# Shaping an antibody Fv against DdrOC

The surface this binder covers on DdrOC, an HTH-type transcriptional regulator from Comamonadaceae, spans several short helices and a connecting loop. It offers an exposed phenylalanine, charged side chains of both signs and a hydrophobic helical patch.

Target: MPKTTINVQQALGLRVRELRAERGITQEEFAERCGVFRTYMSRVEAGKANPTLTMLYVFSGALSVTIQELLEWPTVTSVPKVRSREKLSRGRVSK

Starting Fv: VH: QVQLQQSAAELARPGASVKMSCKASGYTYTFLAIHWVKQRPGQGLEWIGYIYLEVGGAEYNQNFKDKTTLTADKSSSTAYMQLNSLTSEDSAVYYCARLSLVGSKNYWGQGTLVTVSA VL: DIVLTQSPASLAVSLGQRATISCRASESLSFEGYQELNWFQQTPGQPPKLLIYGASNLHSGVPARFSGSGSGTDFSLNIHPMEEDDTAMYFCQQILREPITFGGGTKLEIK

Computed backbone of the complex, before any changes:
Amino acid sequence: MPKTTINVQQALGLRVRELRAERGITQEEFAERCGVFRTYMSRVEAGKANPTLTMLYVFSGALSVTIQELLEWPTVTSVPKVRSREKLSRGRVSK
Amino acid sequence: QVQLQQSAAELARPGASVKMSCKASGYTYTFLAIHWVKQRPGQGLEWIGYIYLEVGGAEYNQNFKDKTTLTADKSSSTAYMQLNSLTSEDSAVYYCARLSLVGSKNYWGQGTLVTVSA
Amino acid sequence: DIVLTQSPASLAVSLGQRATISCRASESLSFEGYQELNWFQQTPGQPPKLLIYGASNLHSGVPARFSGSGSGTDFSLNIHPMEEDDTAMYFCQQILREPITFGGGTKLEIK
């Protein structure tokens, strides 16, 4: 339960990655659907961007979810596949 | 295939405003970000900003935020750019474009020439 | 803002020879192993056309005589062999972050 150790930008980034992965969509394809550059999408998923309201509507539409569903806190147990130690290792970002 | 059709050339006086259009067709994306780019004669390209046709949200290059207003009409799939308080520095060709990291999906309109003269 | 400096400003090359255009960025354009730099060709009276994306990837329909190379801050566009249809302006563009910026351009002509 990482809610006490991550901020909302990080939570959104993990949630976007989770929802995208569940749909079999690559980061590049998702950026294309959203009309944004891949570098921006990479920063969003890494928790290093603060998307505007407009961008949140675009993300939710491209993922076919409501904004409320988009803004749910992420959970590692619902990620169906690439549940890897590298995700947890990268979560050890204190490095 | 995506096509971006821009409005005709504009001739205007200093201090006036002009509004040009960019009509998108042939696209299948849920969200289309229309970028705008300025090119003065014999010079390079300057990015103005973008607007989403479907939701109307826009982002501006800081250098243009007081000069330009981007709007969209989703029912006609048309983006608009208004230039305010025209000076001779605004004489240029203005392109609308879809800029993409996936190379095959980069599309440009034919440009709208704006000439500002006294 | 990320500044892109192109050189030379103009270049004349004999038919069949090699043209090389440089683009230098004020900061690294590398992000997660990708180079966020594109090359465009523009003939007079026409909009820019994408030639190269990601520093080295040929856009669909672009002849193989065009190639791009480089990483970080230093990039090159090569045209070999030079043909008449290659007379144009060439621009590099960075898409690493907003504002999107372009190089000042290089005019390429047949010598």

Every structure and binding effect described here comes from computation, not laboratory measurement. Binder residues are marked heavy or light, and numbering runs sequentially along each chain rather than by an antibody scheme. The starting design is the first lead.

## 1. Heavy F31I and heavy L99T

As predicted, this pair is a large loss for binding. In the current lead, heavy F31 of CDR-H1 lies against target V58, G61 and A62, while heavy L99 of CDR-H3 meets target F37. The mutant has no reliable docked position. Both swaps reduce hydrophobic surface, so either could be responsible.

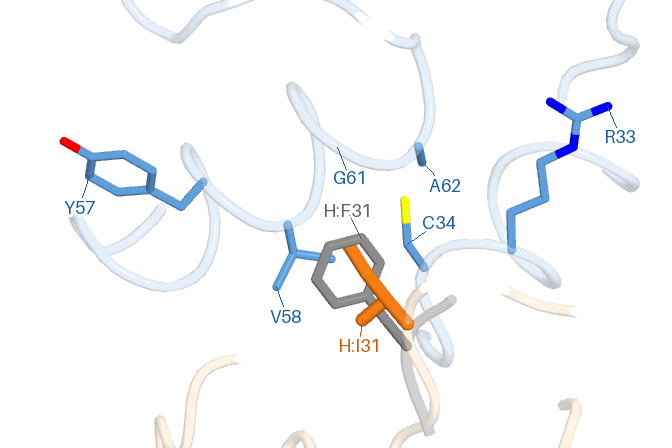
Heavy F31I near target V58, G61 and A62, with the old side chain gray, the new one orange and target residues blue. Only one of the repeated predictions is pictured each time, with dashes for its possible hydrogen bonds; the description keeps to bonds found in a majority of the models.

## 2. Light H59Q

The binder with light H59Q is a comparable predicted hit to the current lead. Neither side chain at this CDR-L2 position holds a steady target contact. Elsewhere, heavy S100 loses its hydrogen bond to target E32 and heavy V102 leaves target E28, at no evident cost. The swap is not kept.

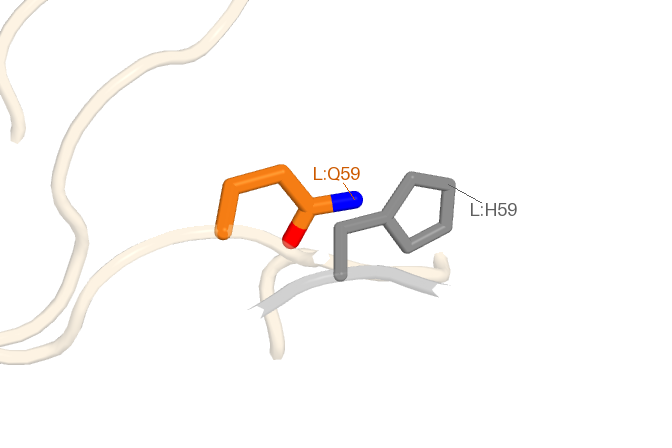
Light H59Q, with no target residue close enough to draw.

## 3. Heavy F31Y

Heavy F31Y renders the binder neither more nor less potent in the prediction. Tyrosine keeps the contacts with target V58, G61 and A62. As the pose shifts, it also reaches target C34 and forms a backbone-to-backbone hydrogen bond with target R33. The shared aromatic ring may be what matters, and the lead stays unchanged.

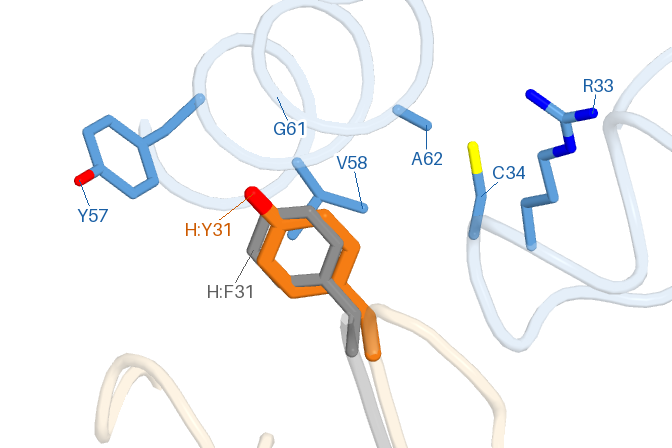
Heavy F31Y beside target R33, C34, V58, G61 and A62.

## 4. Light E36I and light R97M

By the model's account, these swaps are a heavy loss for binding. Light E36 of CDR-L1 forms a salt bridge with target R38 and touches target T39, whereas light R97 of CDR-L3 has no steady contact. The mutant cannot be placed with confidence. Isoleucine cannot pair with arginine's charge, a plausible cost, but its effect is not isolated.

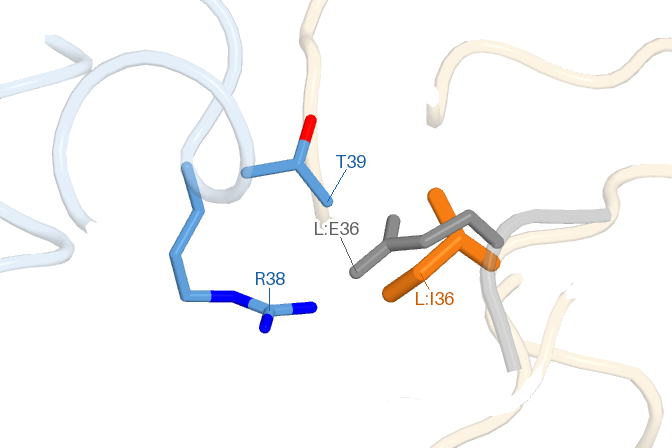
Light E36I, overlaid on the earlier design's pose, near target R38 and T39.

## 5. Heavy F31L and light F31L

With both leucines, the binder is a far weaker predicted hit. Heavy F31 covers the patch around target V58, and light F31 of CDR-L1 rests on target T39, S42 and R43. No dependable pose remains. Leucine is hydrophobic but lacks a broad, flat face, which one or both sites may need.

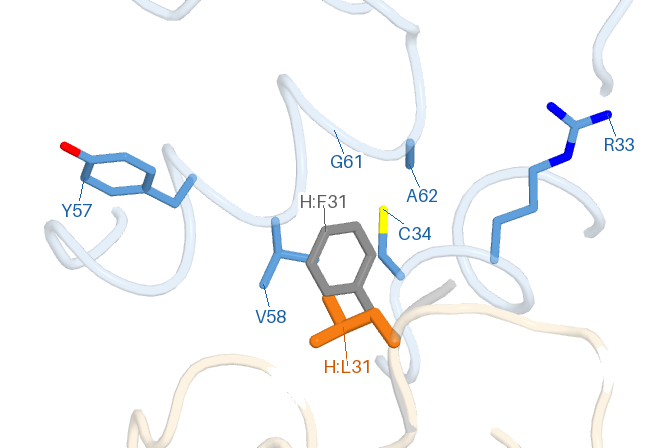
Heavy F31L, overlaid on the earlier design's pose, near target V58, G61 and A62.

## 6. Heavy L101V and light L96G

These swaps render the binder much less potent in the model. Heavy L101 of CDR-H3 presses against target F37 and R38, while light L96 of CDR-L3 only grazes target T39 and R43. The mutant's placement is uncertain. Valine shortens the reach and glycine may loosen the loop, and either could explain the loss.

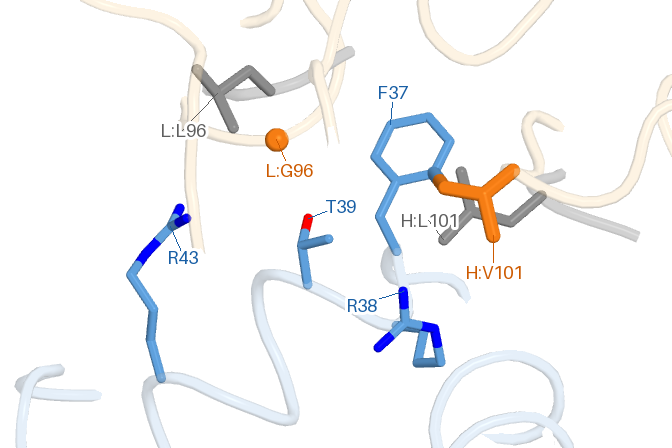
Heavy L101V and light L96G with target F37, R38, T39 and R43.

## 7. Heavy Y52M and light I95T

The prediction for this pair is a loss for binding. Heavy Y52 of CDR-H2 hydrogen-bonds to the backbone of target C34 and contacts target C34, M55 and V58. Light I95 of CDR-L3 touches target F37. The mutant docks unreliably, perhaps because methionine cannot supply that bond or because threonine is too polar beside a phenyl ring.

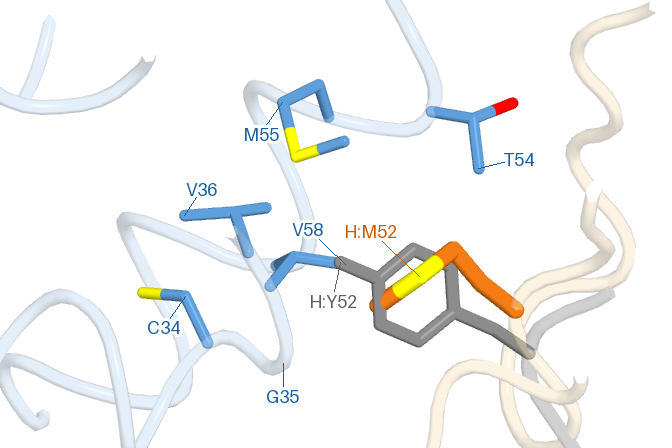
Heavy Y52M near target C34, M55 and V58.

## 8. Light Y34F and light L96R

The binder with these swaps is expected to be a much weaker hit. Light Y34 of CDR-L1 leans on target R38, and light L96 lies at the edge of target T39 and R43. The model finds no convincing pose. Phenylalanine keeps the ring, while the new arginine could be repelled by target R43, but the two effects cannot be separated.

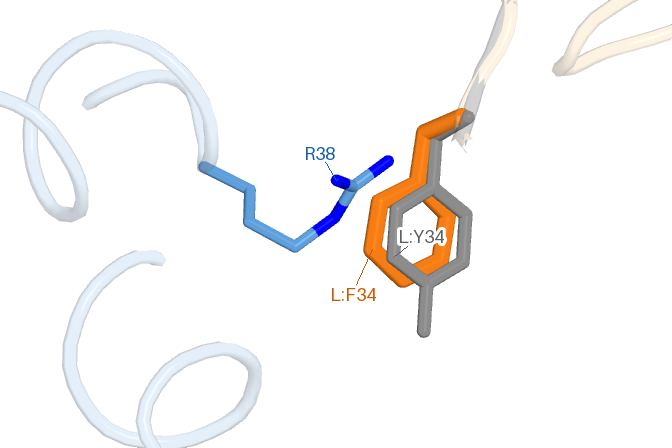
Light Y34F, overlaid on the earlier design's pose, beside target R38.

## 9. Heavy Y52V and light I95W

This pair renders the modelled binder far less potent, and its pose is unresolved. Valine cannot reproduce the hydrogen bond from heavy Y52 to target C34 and offers less surface to target M55 and V58. Tryptophan may also crowd the place where light I95 meets target F37.

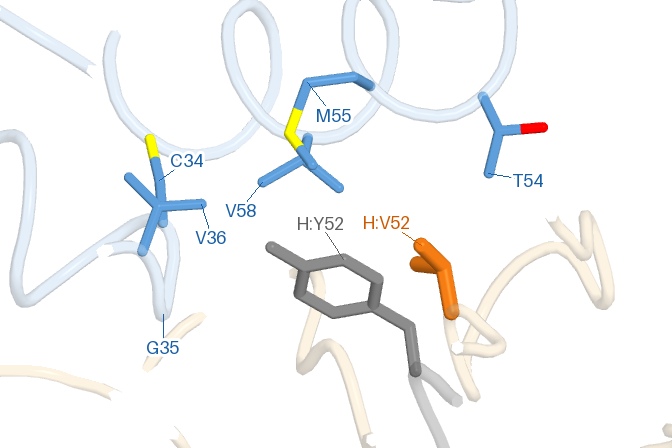
Heavy Y52V near target C34, M55 and V58.

## 10. Heavy Y52Q and light E32K

On the computed evidence, this pair is a gain for binding, and it becomes the current lead. Glutamine keeps the hydrogen bond to the target C34 backbone and the contact with target V58, though it no longer reaches target M55. In CDR-L1, lysine hydrogen-bonds to target S42 as glutamate did.

The pose shifts. Heavy V55 meets target T54, heavy L101 meets target V36, and heavy V102 gains a backbone hydrogen bond to target R38, while heavy F31 leaves target A62. Neither swap can take the credit alone.

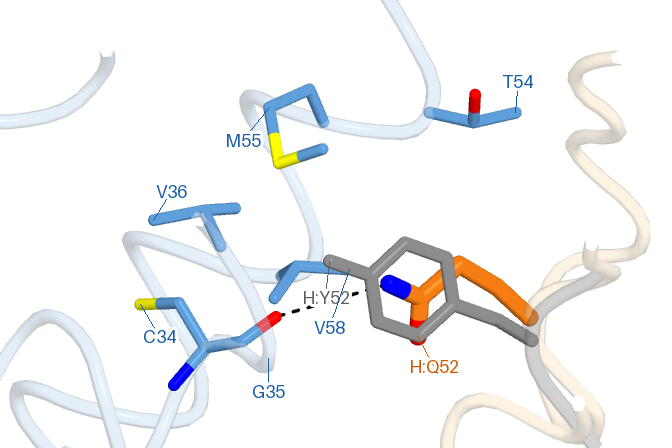
Heavy Y52Q near target C34, M55 and V58.

## 11. Light Y34F and light L96F

The binder with both phenylalanines is a far weaker predicted hit, with no trustworthy pose. In the current lead, light Y34 hydrogen-bonds to target E28 and contacts target R38, while light L96 rests on target T39 and makes a backbone hydrogen bond to it. The missing hydroxyl could matter, as could a ring too bulky for the leucine's place.

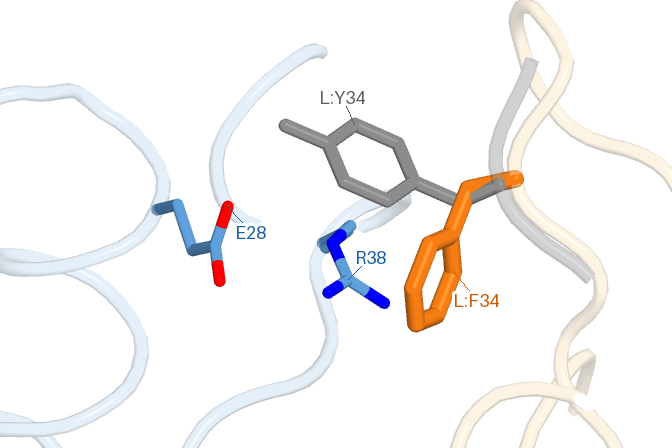
Light Y34F, overlaid on the earlier design's pose, near target E28 and R38.

## 12. Light R97T

Light R97T renders the binder much less potent in the prediction and leaves its docking uncertain. The arginine only brushes target F37, so contacts do not explain the result. It may support the shape of CDR-L3. Losing it could therefore also account for mutant 4.

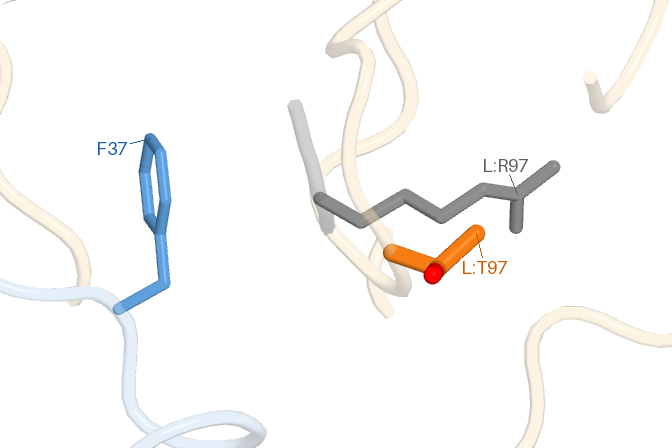
Light R97T beside target F37.

## 13. Heavy A33P and heavy Q52Y

As modelled, these swaps are a gain for binding, and both enter the current lead. Heavy A33 of CDR-H1 has no steady contact, but proline sits against target G35, where the absence of a side chain allows a close approach. The restored tyrosine keeps the bond to target C34 and regains target M55. Heavy F31 returns to target A62, while heavy R98 loses its salt bridge with target E32. Either swap may contribute through closer packing.

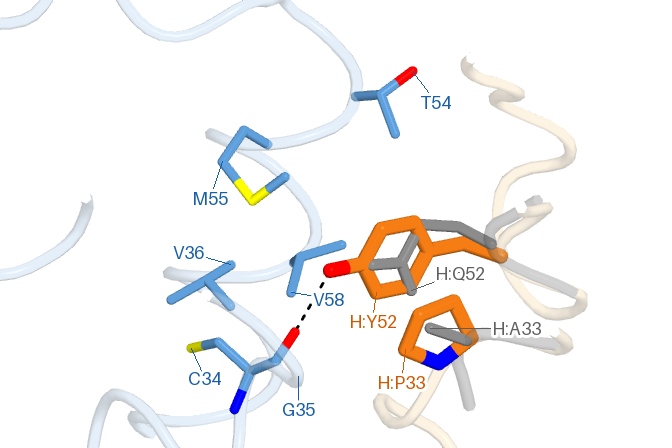
Heavy Q52Y and heavy A33P near target C34, G35, M55 and V58.

## 14. Heavy G57T

The binder with heavy G57T is predicted to be a far weaker hit. This CDR-H2 glycine scarcely reaches target T54, whereas threonine both touches it and hydrogen-bonds to it. The added contacts do not explain the loss. The loop may need a backbone shape that glycine adopts more easily.

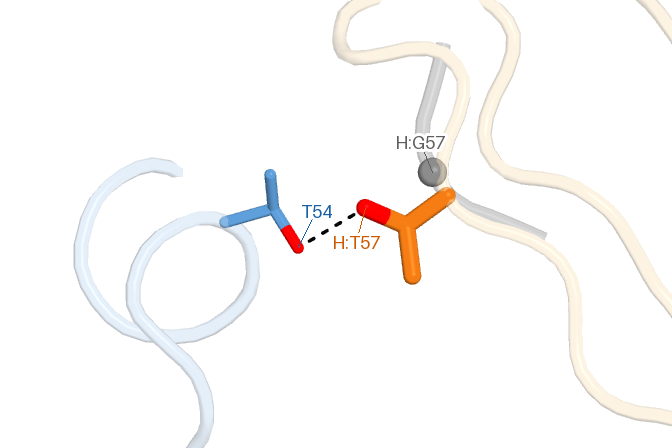
Heavy G57T beside target T54.

## 15. Light F31S and light E98M

These swaps render the binder far less potent by computation. Light F31 spreads across target R38, T39 and S42, but serine only skims T39. In CDR-L3, methionine contacts target F37 as light E98 did. Light Y34 also loses its bond to target E28, and light L96 stops resting on target T39. The missing ring is the likelier cause, though it is not tested alone.

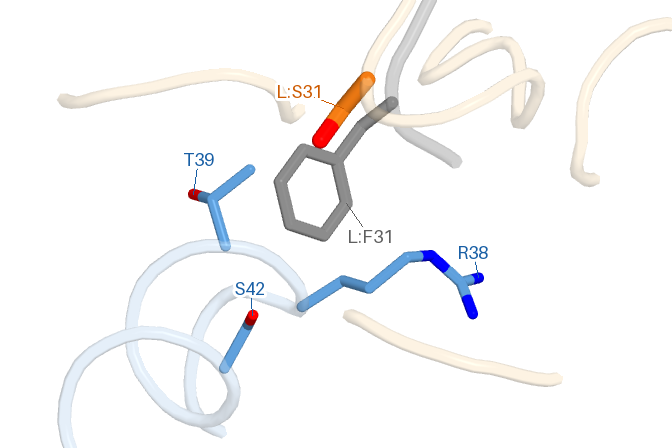
Light F31S near target R38, T39 and S42.

## 16. Heavy Y29L and light Y34M

In the prediction, this pair is a non-event for binding and is not kept. Leucine gives up the contact that heavy Y29 of CDR-H1 makes with target R33. Methionine stays against target R38 but lacks the bond from light Y34 to target E28. That bond thus seems dispensable, which casts more suspicion on the light L96 swaps in mutants 8 and 11.

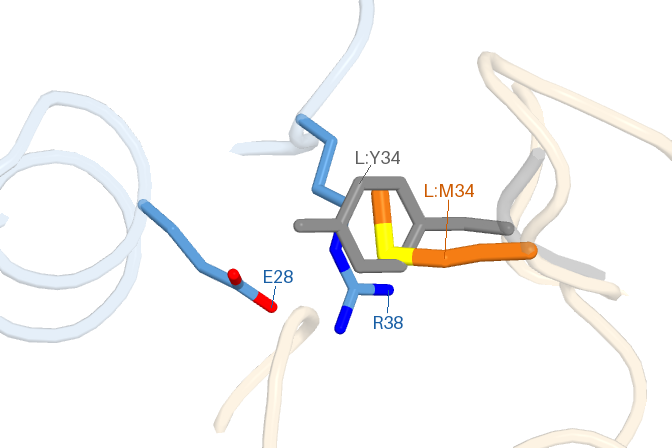
Light Y34M near target E28 and R38.

## 17. Light I95V

The binder with light I95V is a stronger predicted hit and becomes the current lead. Valine still contacts target F37, and heavy K105 of CDR-H3 gains a salt bridge with target E32. A slightly smaller hydrophobic side chain may let the loops settle more favorably around the ring.

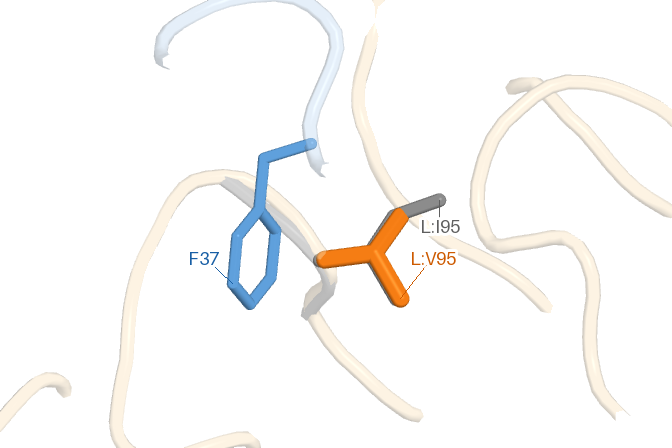
Light I95V beside target F37.

## What the target asks of a binder

The best design overall is mutant 17, which carries heavy A33P, light E32K and light I95V. It has a confidently modelled interface and is predicted to bind far better than the start.

Final Fv: VH: QVQLQQSAAELARPGASVKMSCKASGYTYTFLPIHWVKQRPGQGLEWIGYIYLEVGGAEYNQNFKDKTTLTADKSSSTAYMQLNSLTSEDSAVYYCARLSLVGSKNYWGQGTLVTVSA VL: DIVLTQSPASLAVSLGQRATISCRASESLSFKGYQELNWFQQTPGQPPKLLIYGASNLHSGVPARFSGSGSGTDFSLNIHPMEEDDTAMYFCQQVLREPITFGGGTKLEIK

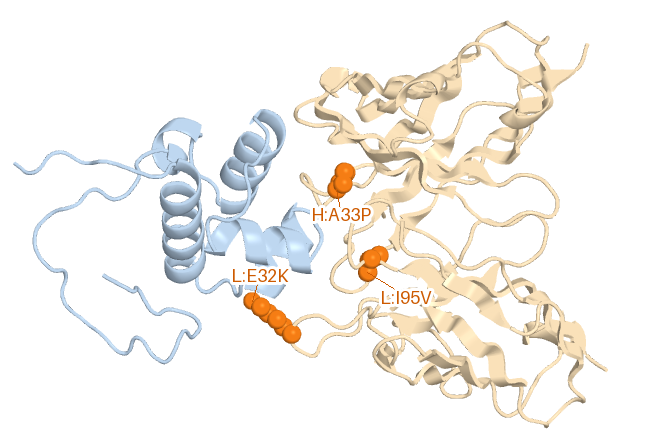
The final complex, with the target pale blue, the binder pale orange and side chains that differ from the start as orange spheres.

The predictions favor surrounding target F37 with aliphatic side chains from heavy L101, light V95 and light I100. They favor aromatic rings at heavy 31, over target V58, G61 and A62, and at light 31, over target R38, T39 and S42. At heavy 52, tyrosine or glutamine can hydrogen-bond to the target C34 backbone, and heavy P33 fits against target G35.

Among polar contacts, the favored design pairs light E36 with target R38, heavy K105 with target E32, and light K32 with target S42.

The clearest swaps to avoid are heavy G57T and light R97T, each costly alone in the model. Paired swaps also argue, less firmly, against replacing light L96, removing either position 31 ring, using a nonpolar aliphatic side chain at heavy 52, or placing a polar or bulky one at light 95.